# Point mutations in a minibinder against an Alcanivorax gamma-glutamylcyclotransferase family protein

The target was a gamma-glutamylcyclotransferase family protein from Alcanivorax, or possibly one domain of it. Its binding site comprised two helical segments and the adjoining loops.

Target sequence: MLVFVYGTLKRGDSNHHYLRRARFVGESLSPPHFQLFDLGAYPGAWMPGEECLQGEVYEVGALTLASLDHLEEVPRVYRRETLQTEYGEAFVYVLQRMPRGARRCRSGCWKGSE

Starting binder, 88 residues: RTEEEEEAEVNRILLIIIKEHLAMYKRDLARLRAGESVKGLDLAKAKKLKKDHEDALERYKDDPKLAEQRATVKKVLVVLDKIIAVLQ

The predicted pose of the binder on its target:
């Protein structure tokens, strides 16, 4: 199974260790269907939107995916959706609710642009 | 956090997830044996769940820190085999 990650799960970020047993597939730019918000300690993608997310794709087993659902507090905080990547269809975590008062991240990139 | 602390957190969460799966499948088996159906659990799904847990055992086979996770996955596989037998 493929997962597209755009926030704290990316290489060098605070939760990347949840992907330690996953295979890195490659970098990827999402389709332009999102808005990215800065929620303080982590980002959150919302759909619908018109922006691409800058992310990474990983191949994961079912129990790793369940661990990611746990980390993302599915279904309360996030939901899993699908998107197309150059590597195939991947899961992506998007917010259940549009965050009120949160600031937008620059150009769909969390920490990647500095 | 250190790498050791991060690894321990991941391993602890993994064990919690596997134990939750075990409890849920034991409950599903009891319902199936009582003549009930379980929503979303047919023969094809049960075989997929078995494959998923077999794949997990292979991923964990060489890490001594995952001994409890492996043991619990083996218990899950026993329960899934019983579920498959009921659904056949």

On the target, one segment supplied H17 and Y18, followed by the loop residues R20 and R21, and the other supplied A62, L63, A66, S67 and H70. Helix 1 of the binder spanned both, while helix 2 and the following loop lay mainly against target R21, A62 and L63. All structures and binding effects described here were computed rather than measured, and may be mistaken.

In each round, one mutation was made in the template, meaning the best design up to that point, and the variant was compared with it.

## Round 1: V10->M

There was reason to expect that V10->M would make binding much weaker. In helix 1, the valine rested against target H17 and Y18, whereas the methionine variant could not be placed reliably on the target. A long, flexible side chain may have fitted poorly where a compact, branched one had sat. The starting design remained the template.

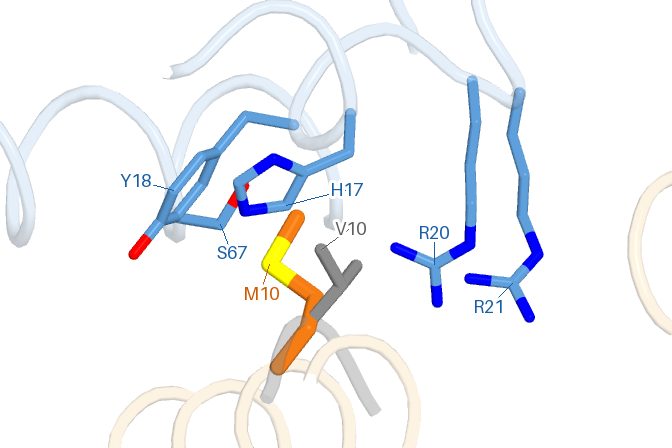
Binder V10->M, with the old side chain in gray, the new one in orange, and target H17, Y18, R20, R21 and S67 in blue. These views use one predicted model apiece and draw its polar contacts as dashes; the text goes by what most predictions agree on, which may be fewer bonds.

## Round 2: I13->V

The predicted binding outlook for I13->V was strongly positive. The isoleucine in helix 1 touched target Y18 and H70. Valine kept both and also met target S67, while binder E9 now packed against Y18 as well as hydrogen bonding to it. Trimming one carbon plausibly let the helix settle more closely against the site. This variant became the template.

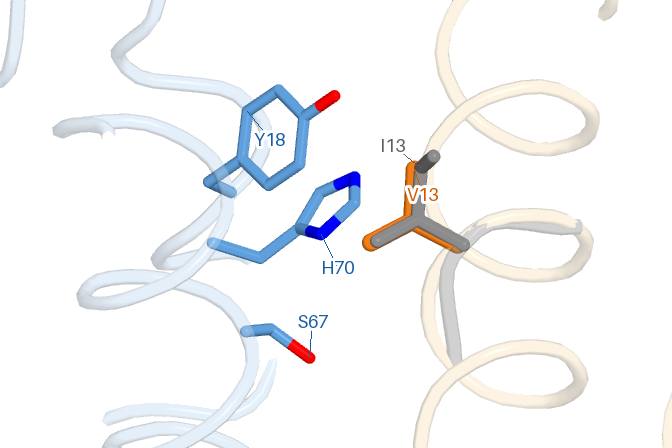
Binder I13->V beside target Y18, S67 and H70.

## Round 3: A56->L

With A56->L, the modelled association with the target deteriorated sharply. The alanine in helix 2 lay against target L63, and no dependable arrangement of the complex emerged with leucine. Although both residues are nonpolar, the space beside L63 probably admitted little more than a methyl group. A56 was retained.

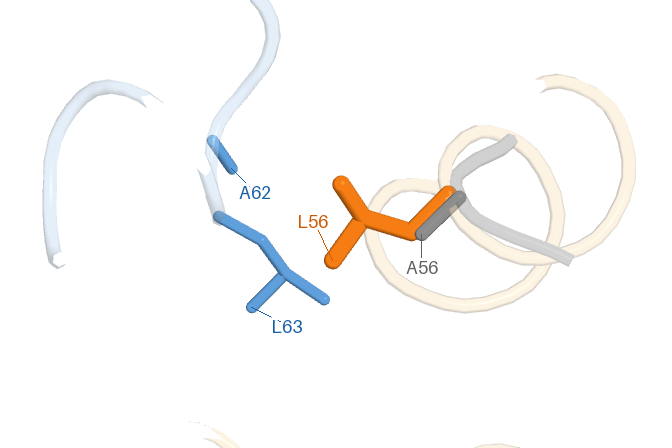
Binder A56->L, superimposed on the template's pose, with target A62 and L63.

## Round 4: E9->A

The binder bearing E9->A was predicted to hold the target far less well than the template did. The glutamate in helix 1 both hydrogen bonded to target Y18 and packed against it. The variant's binding mode was uncertain, but a methyl side chain cannot form that bond and has little reach, which could account for the loss. The mutation was dropped.

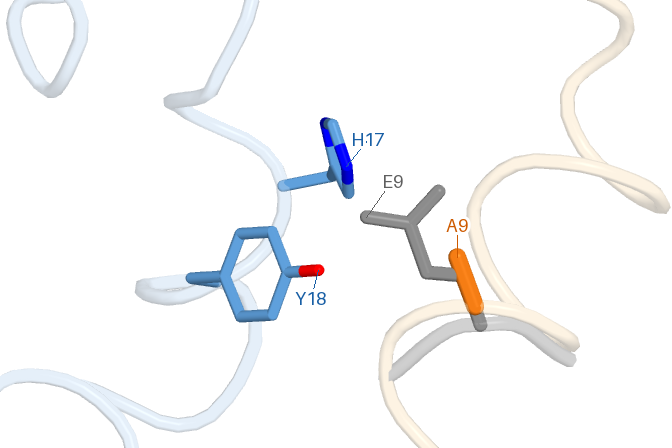
Binder E9->A near target H17 and Y18.

## Round 5: D52->N

In the computed complex, D52->N was a strongly affinity-reducing mutation. The aspartate in helix 2 contacted target A62, and the asparagine variant had no well-defined position on the target. Because the two side chains are similar in size, the negative charge may have mattered, although contact with an alanine did not explain why. The template kept D52.

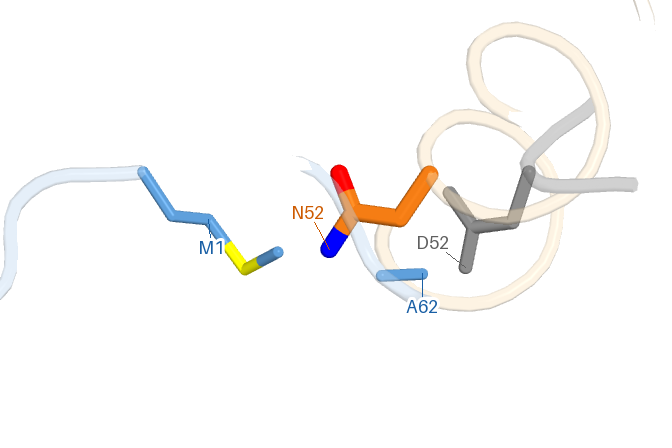
Binder D52->N with target M1 and A62.

## Round 6: V73->A

Much weaker binding was to be expected from V73->A. This valine in helix 3 only grazed target L63, and alanine made no persistent contact with the target. Elsewhere, binder V10 lost a contact that it made with target R20 in the template. Since the direct contact was so slight, V73 may have acted by supporting the binder's own helical packing. It was left in place.

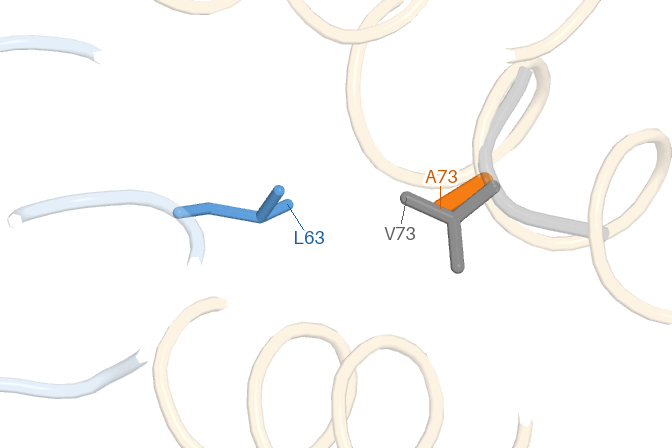
Binder V73->A and target L63.

## Round 7: V10->D

For V10->D, the computed binding outlook was strongly negative. In the template, the valine sat among target H17, Y18 and R20; with aspartate, the models gave no trustworthy complex. An acid might seem suited to the nearby arginine, but the cost of removing water from a carboxylate at a packed position probably outweighed any attraction. V10 was retained.

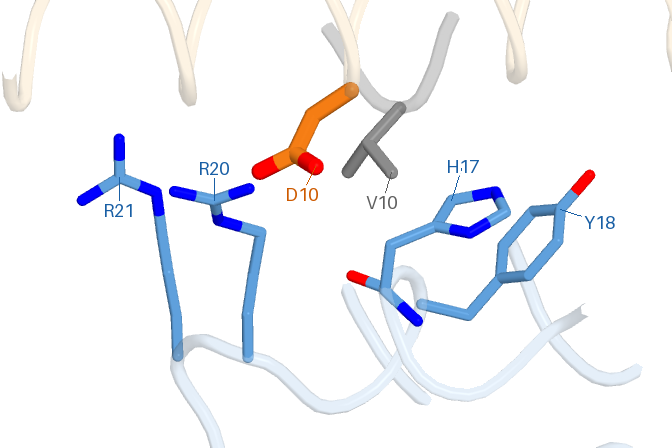
Binder V10->D among target H17, Y18, R20 and R21.

## Round 8: E6->K

With E6->K, the predicted association improved. Both the old and the new side chain, early in helix 1, leaned on target H17, so the contacts did not explain the gain. One possibility was that lysine eased charge repulsion in this glutamate-rich stretch of the binder while its aliphatic stem preserved the packing. The variant, carrying both I13->V and E6->K, became the template.

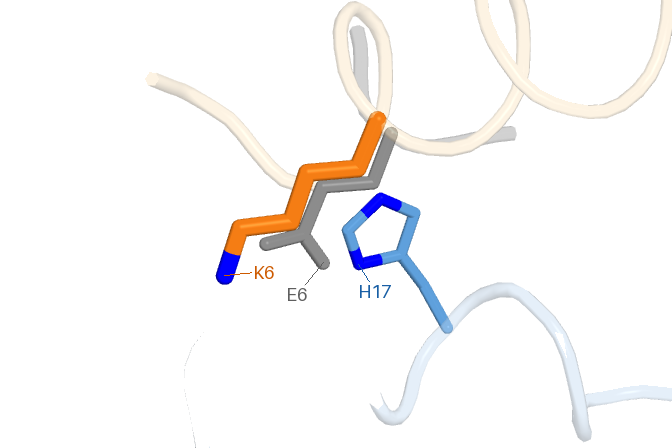
Binder E6->K next to target H17.

## Round 9: A56->I

The binder carrying A56->I was expected to adhere much more weakly than the template. Isoleucine kept the alanine's contact with target L63, and binder Y60 gained a hydrogen bond to target T64. However, binder V13 parted from target Y18, and binder D52 from target A62. As with leucine, the side chain seemed too large, here apparently shifting both contacting helices. Alanine was kept.

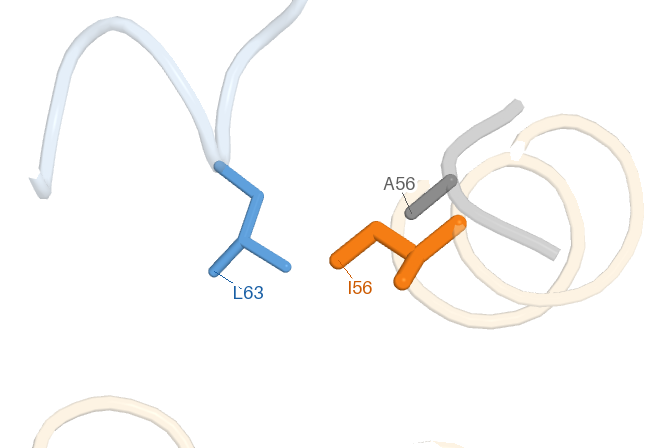
Binder A56->I beside target L63.

## Round 10: E9->W

E9->W was modelled as a mutation that greatly reduced affinity. The glutamate had offered target Y18 a hydrogen bond as well as packing, whereas the tryptophan variant could not be docked with confidence. Taken with the alanine result, this suggested that a large aromatic surface was no substitute for the carboxylate. The template was unchanged.

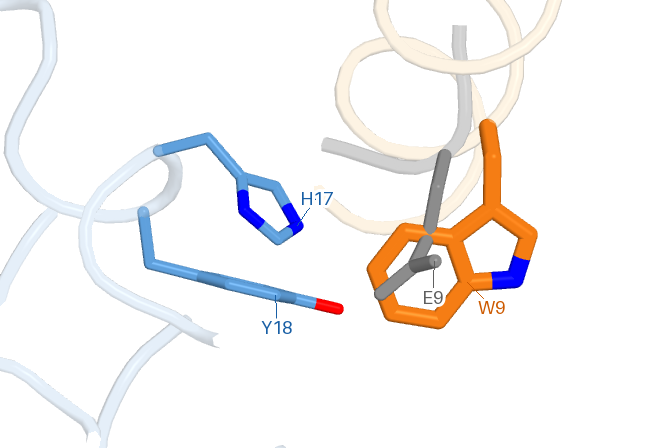
Binder E9->W, superimposed on the template's pose, with target H17 and Y18.

## Round 11: E9->Q

There were grounds to expect that E9->Q would weaken binding greatly. Glutamine gave up both the hydrogen bond and the packing with target Y18, and bonded to target H17 instead. The amide has nearly the shape of glutamate but is neutral and can donate hydrogen bonds, so the interaction with Y18 appeared to depend on the acidic group itself. E9 was retained.

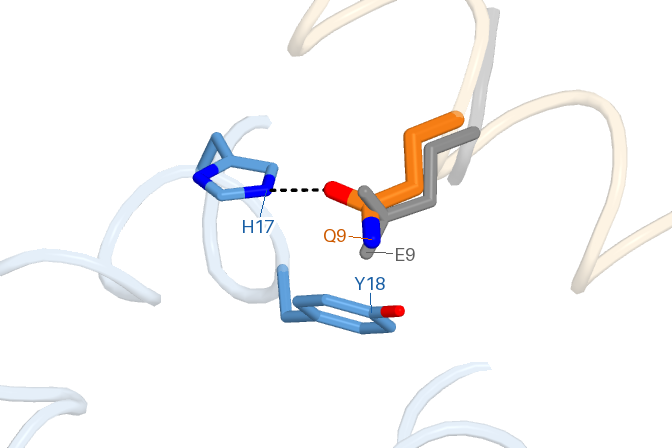
Binder E9->Q alongside target H17 and Y18.

## Round 12: E7->Q

The modelled outlook for binding with E7->Q was very unfavorable. The glutamate in helix 1 lay along target R20 and formed a salt bridge with it; glutamine preserved only the packing. Target R21 also lost its hydrogen bond from binder N11 and its contact with binder Y60. The charge pair may therefore have held the binder in register with this arginine-bearing loop. The mutation was not kept.

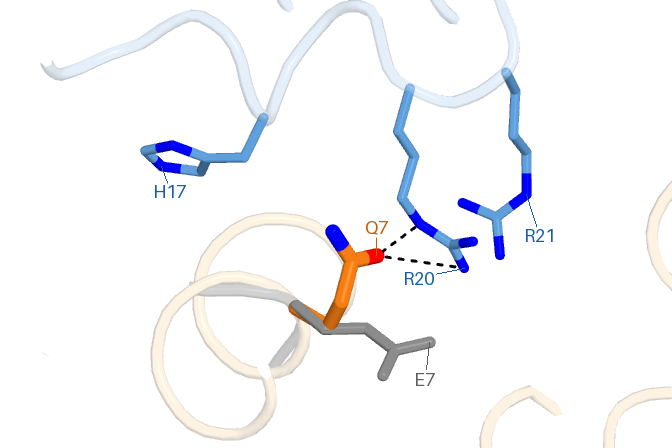
Binder E7->Q with target H17, R20 and R21.

## Round 13: R1->K

With R1->K, the computed association seemed to hold at about the same level. The arginine at the binder's N terminus merely brushed target H17, and lysine found no lasting partner on the target. Exchanging one positive side chain for another at the edge of the interface presumably altered little. The template kept R1.

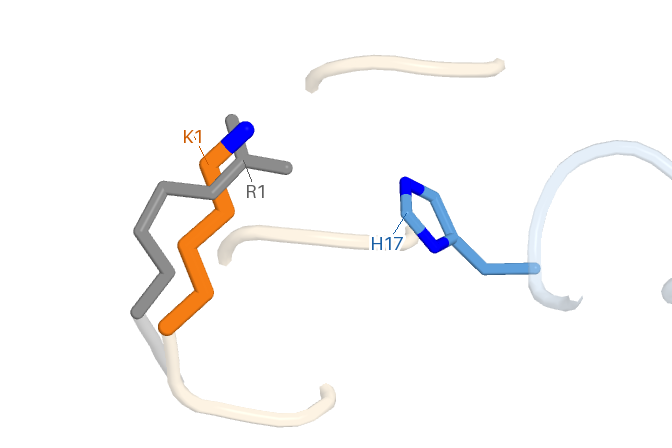
Binder R1->K and target H17.

## Round 14: E7->W

The binder bearing E7->W was predicted to bind less well than the template. Tryptophan maintained the glutamate's packing against target R20 and also reached target H17, but the salt bridge was gone. The broad ring may have offered partial compensation, yet neither neutral replacement at this position matched the acid. E7 was retained.

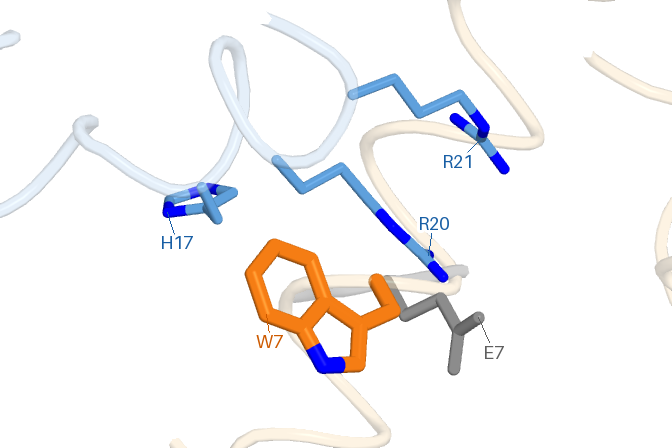
Binder E7->W near target H17, R20 and R21.

## Round 15: I17->V

In the modelled complex, I17->V was an affinity-enhancing mutation. In the template, this helix 1 isoleucine contacted target A66 and H70, and valine had the same partners, so the contacts alone gave no explanation. Lying one helical turn from binder V13, the shorter side chain may likewise have fitted more comfortably against the target helix. The mutation joined I13->V and E6->K in the template.

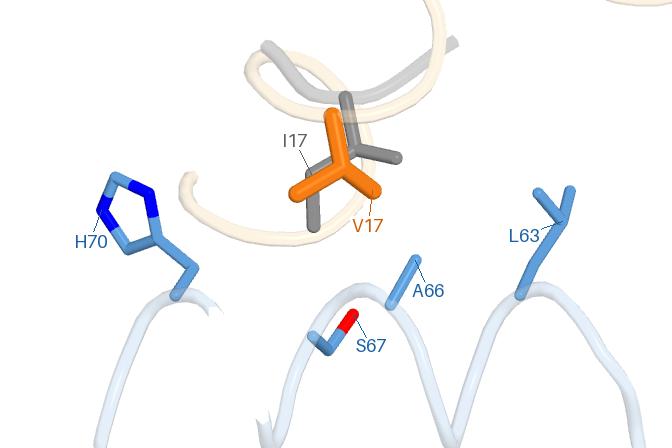
Binder I17->V facing target L63, A66, S67 and H70.

## Round 16: V17->F

V17->F was expected to make binding much weaker. The valine nestled against target A66 and H70, while the phenylalanine variant yielded no convincing bound arrangement. A rigid aromatic ring was probably too bulky for the gap between the helices, in keeping with the preference for valine over isoleucine. V17 stayed.

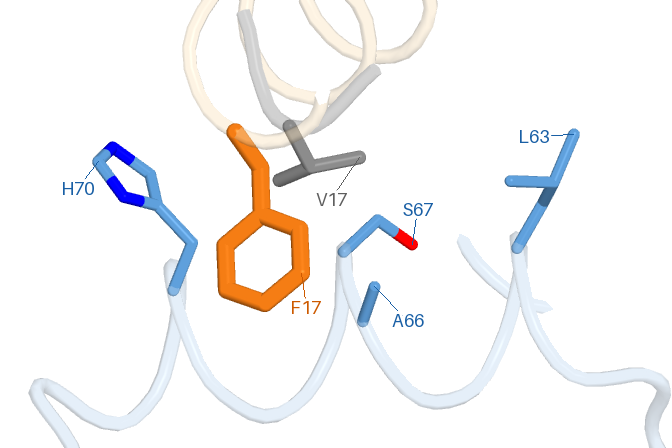
Binder V17->F with target L63, A66, S67 and H70.

## Round 17: V10->Y

The predicted binding outlook for V10->Y was negative. Of the valine's target partners, H17, Y18 and R20, tyrosine kept only Y18. In addition, target R21 lost its hydrogen bond with binder N11 and its packing with binder L66. The ring seemed to disturb the fit along the target loop, again pointing to a need for a compact nonpolar residue. The mutation was set aside.

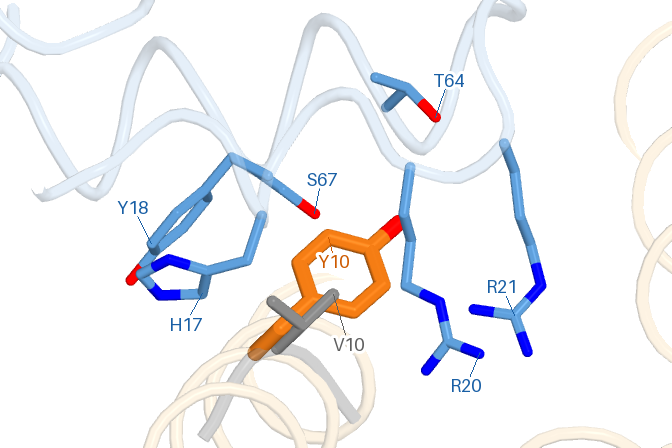
Binder V10->Y among target H17, Y18, R20, R21, T64 and S67.

## Round 18: H53->N

With H53->N, the predicted association was essentially unchanged. The histidine in helix 2 packed against target L63, which the smaller asparagine scarcely reached. Binder L14, I18, A56 and Y60 also surrounded that leucine in the template, which may have made the histidine's share dispensable. H53 was kept, as the variant offered no clear gain.

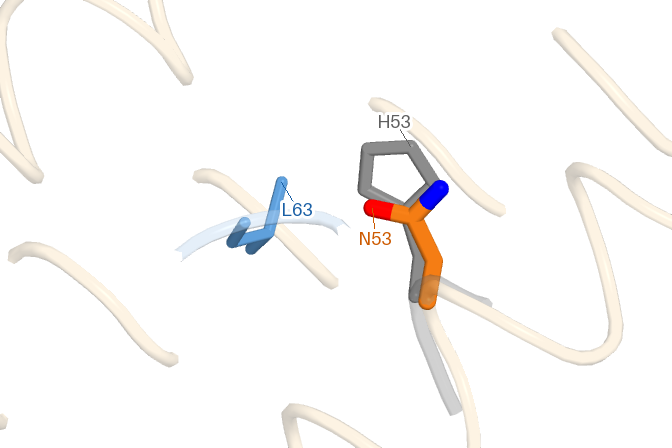
Binder H53->N beside target L63.

## Round 19: D52->F

The binder carrying D52->F was computed to hold the target far more weakly than the template. Like aspartate, phenylalanine touched target A62. Across the interface, however, binder E7 and V10 no longer packed against target R20, and binder N11 lost its hydrogen bond to target R21. The ring may have tilted the binder, though the asparagine result suggested that losing the carboxylate was costly even without added bulk. D52 was retained.

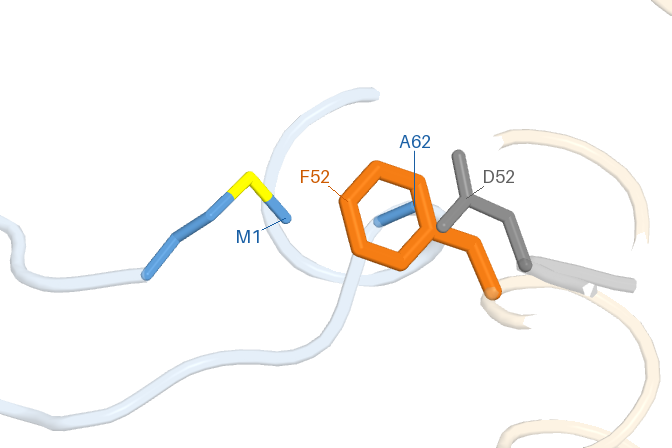
Binder D52->F near target M1 and A62.

## The design with E6->K, I13->V and I17->V

The best design overall was the template established in round 15, with three mutations, all in helix 1. It was predicted to bind far better than the starting design, and its interface was modelled with confidence.

Final binder sequence: RTEEEKEAEVNRVLLIVIKEHLAMYKRDLARLRAGESVKGLDLAKAKKLKKDHEDALERYKDDPKLAEQRATVKKVLVVLDKIIAVLQ

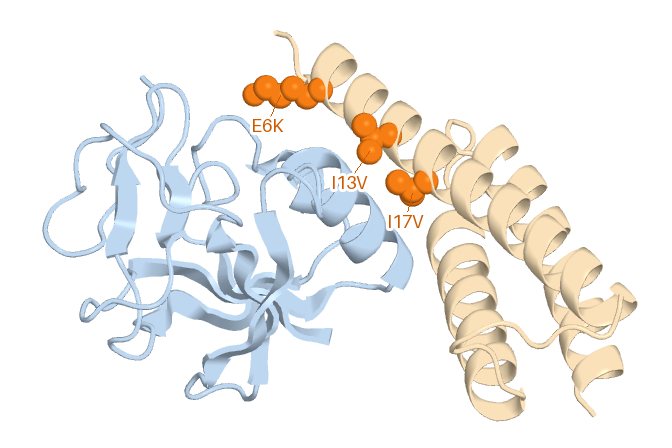
The whole final complex, with the target in pale blue, the binder in pale orange, and the side chains changed by E6->K, I13->V and I17->V as orange spheres.

## What the predictions favored at this site

The predictions favored a row of compact nonpolar side chains on binder helix 1: V10 against target H17, Y18 and R20, V13 against target Y18, S67 and H70, and V17 against target A66 and H70. Valine was preferred to isoleucine at positions 13 and 17. Beside this row, binder L14, I18, H53, A56 and Y60 enclosed target L63. Position 56 was best left small and position 53 tolerated asparagine, while the others in that group were not varied.

Around this core, the models favored acids at specific binder positions: E7 for its salt bridge to target R20, E9 for its hydrogen bond to target Y18, and D52 beside target A62, for less evident reasons. This was no general preference for negative charge, since lysine outperformed glutamate at binder position 6. Binder N11, Y60, D63 and L66 engaged target R21. None of them was mutated, but several variants with weaker predicted binding had lost the N11 hydrogen bond.

On these predictions, the changes to avoid in the binder were added bulk at positions 10, 17 and 56, an acid at position 10, truncation of V73 behind the interface, and replacement of the carboxylates at positions 7, 9 and 52, even by amides of nearly the same shape.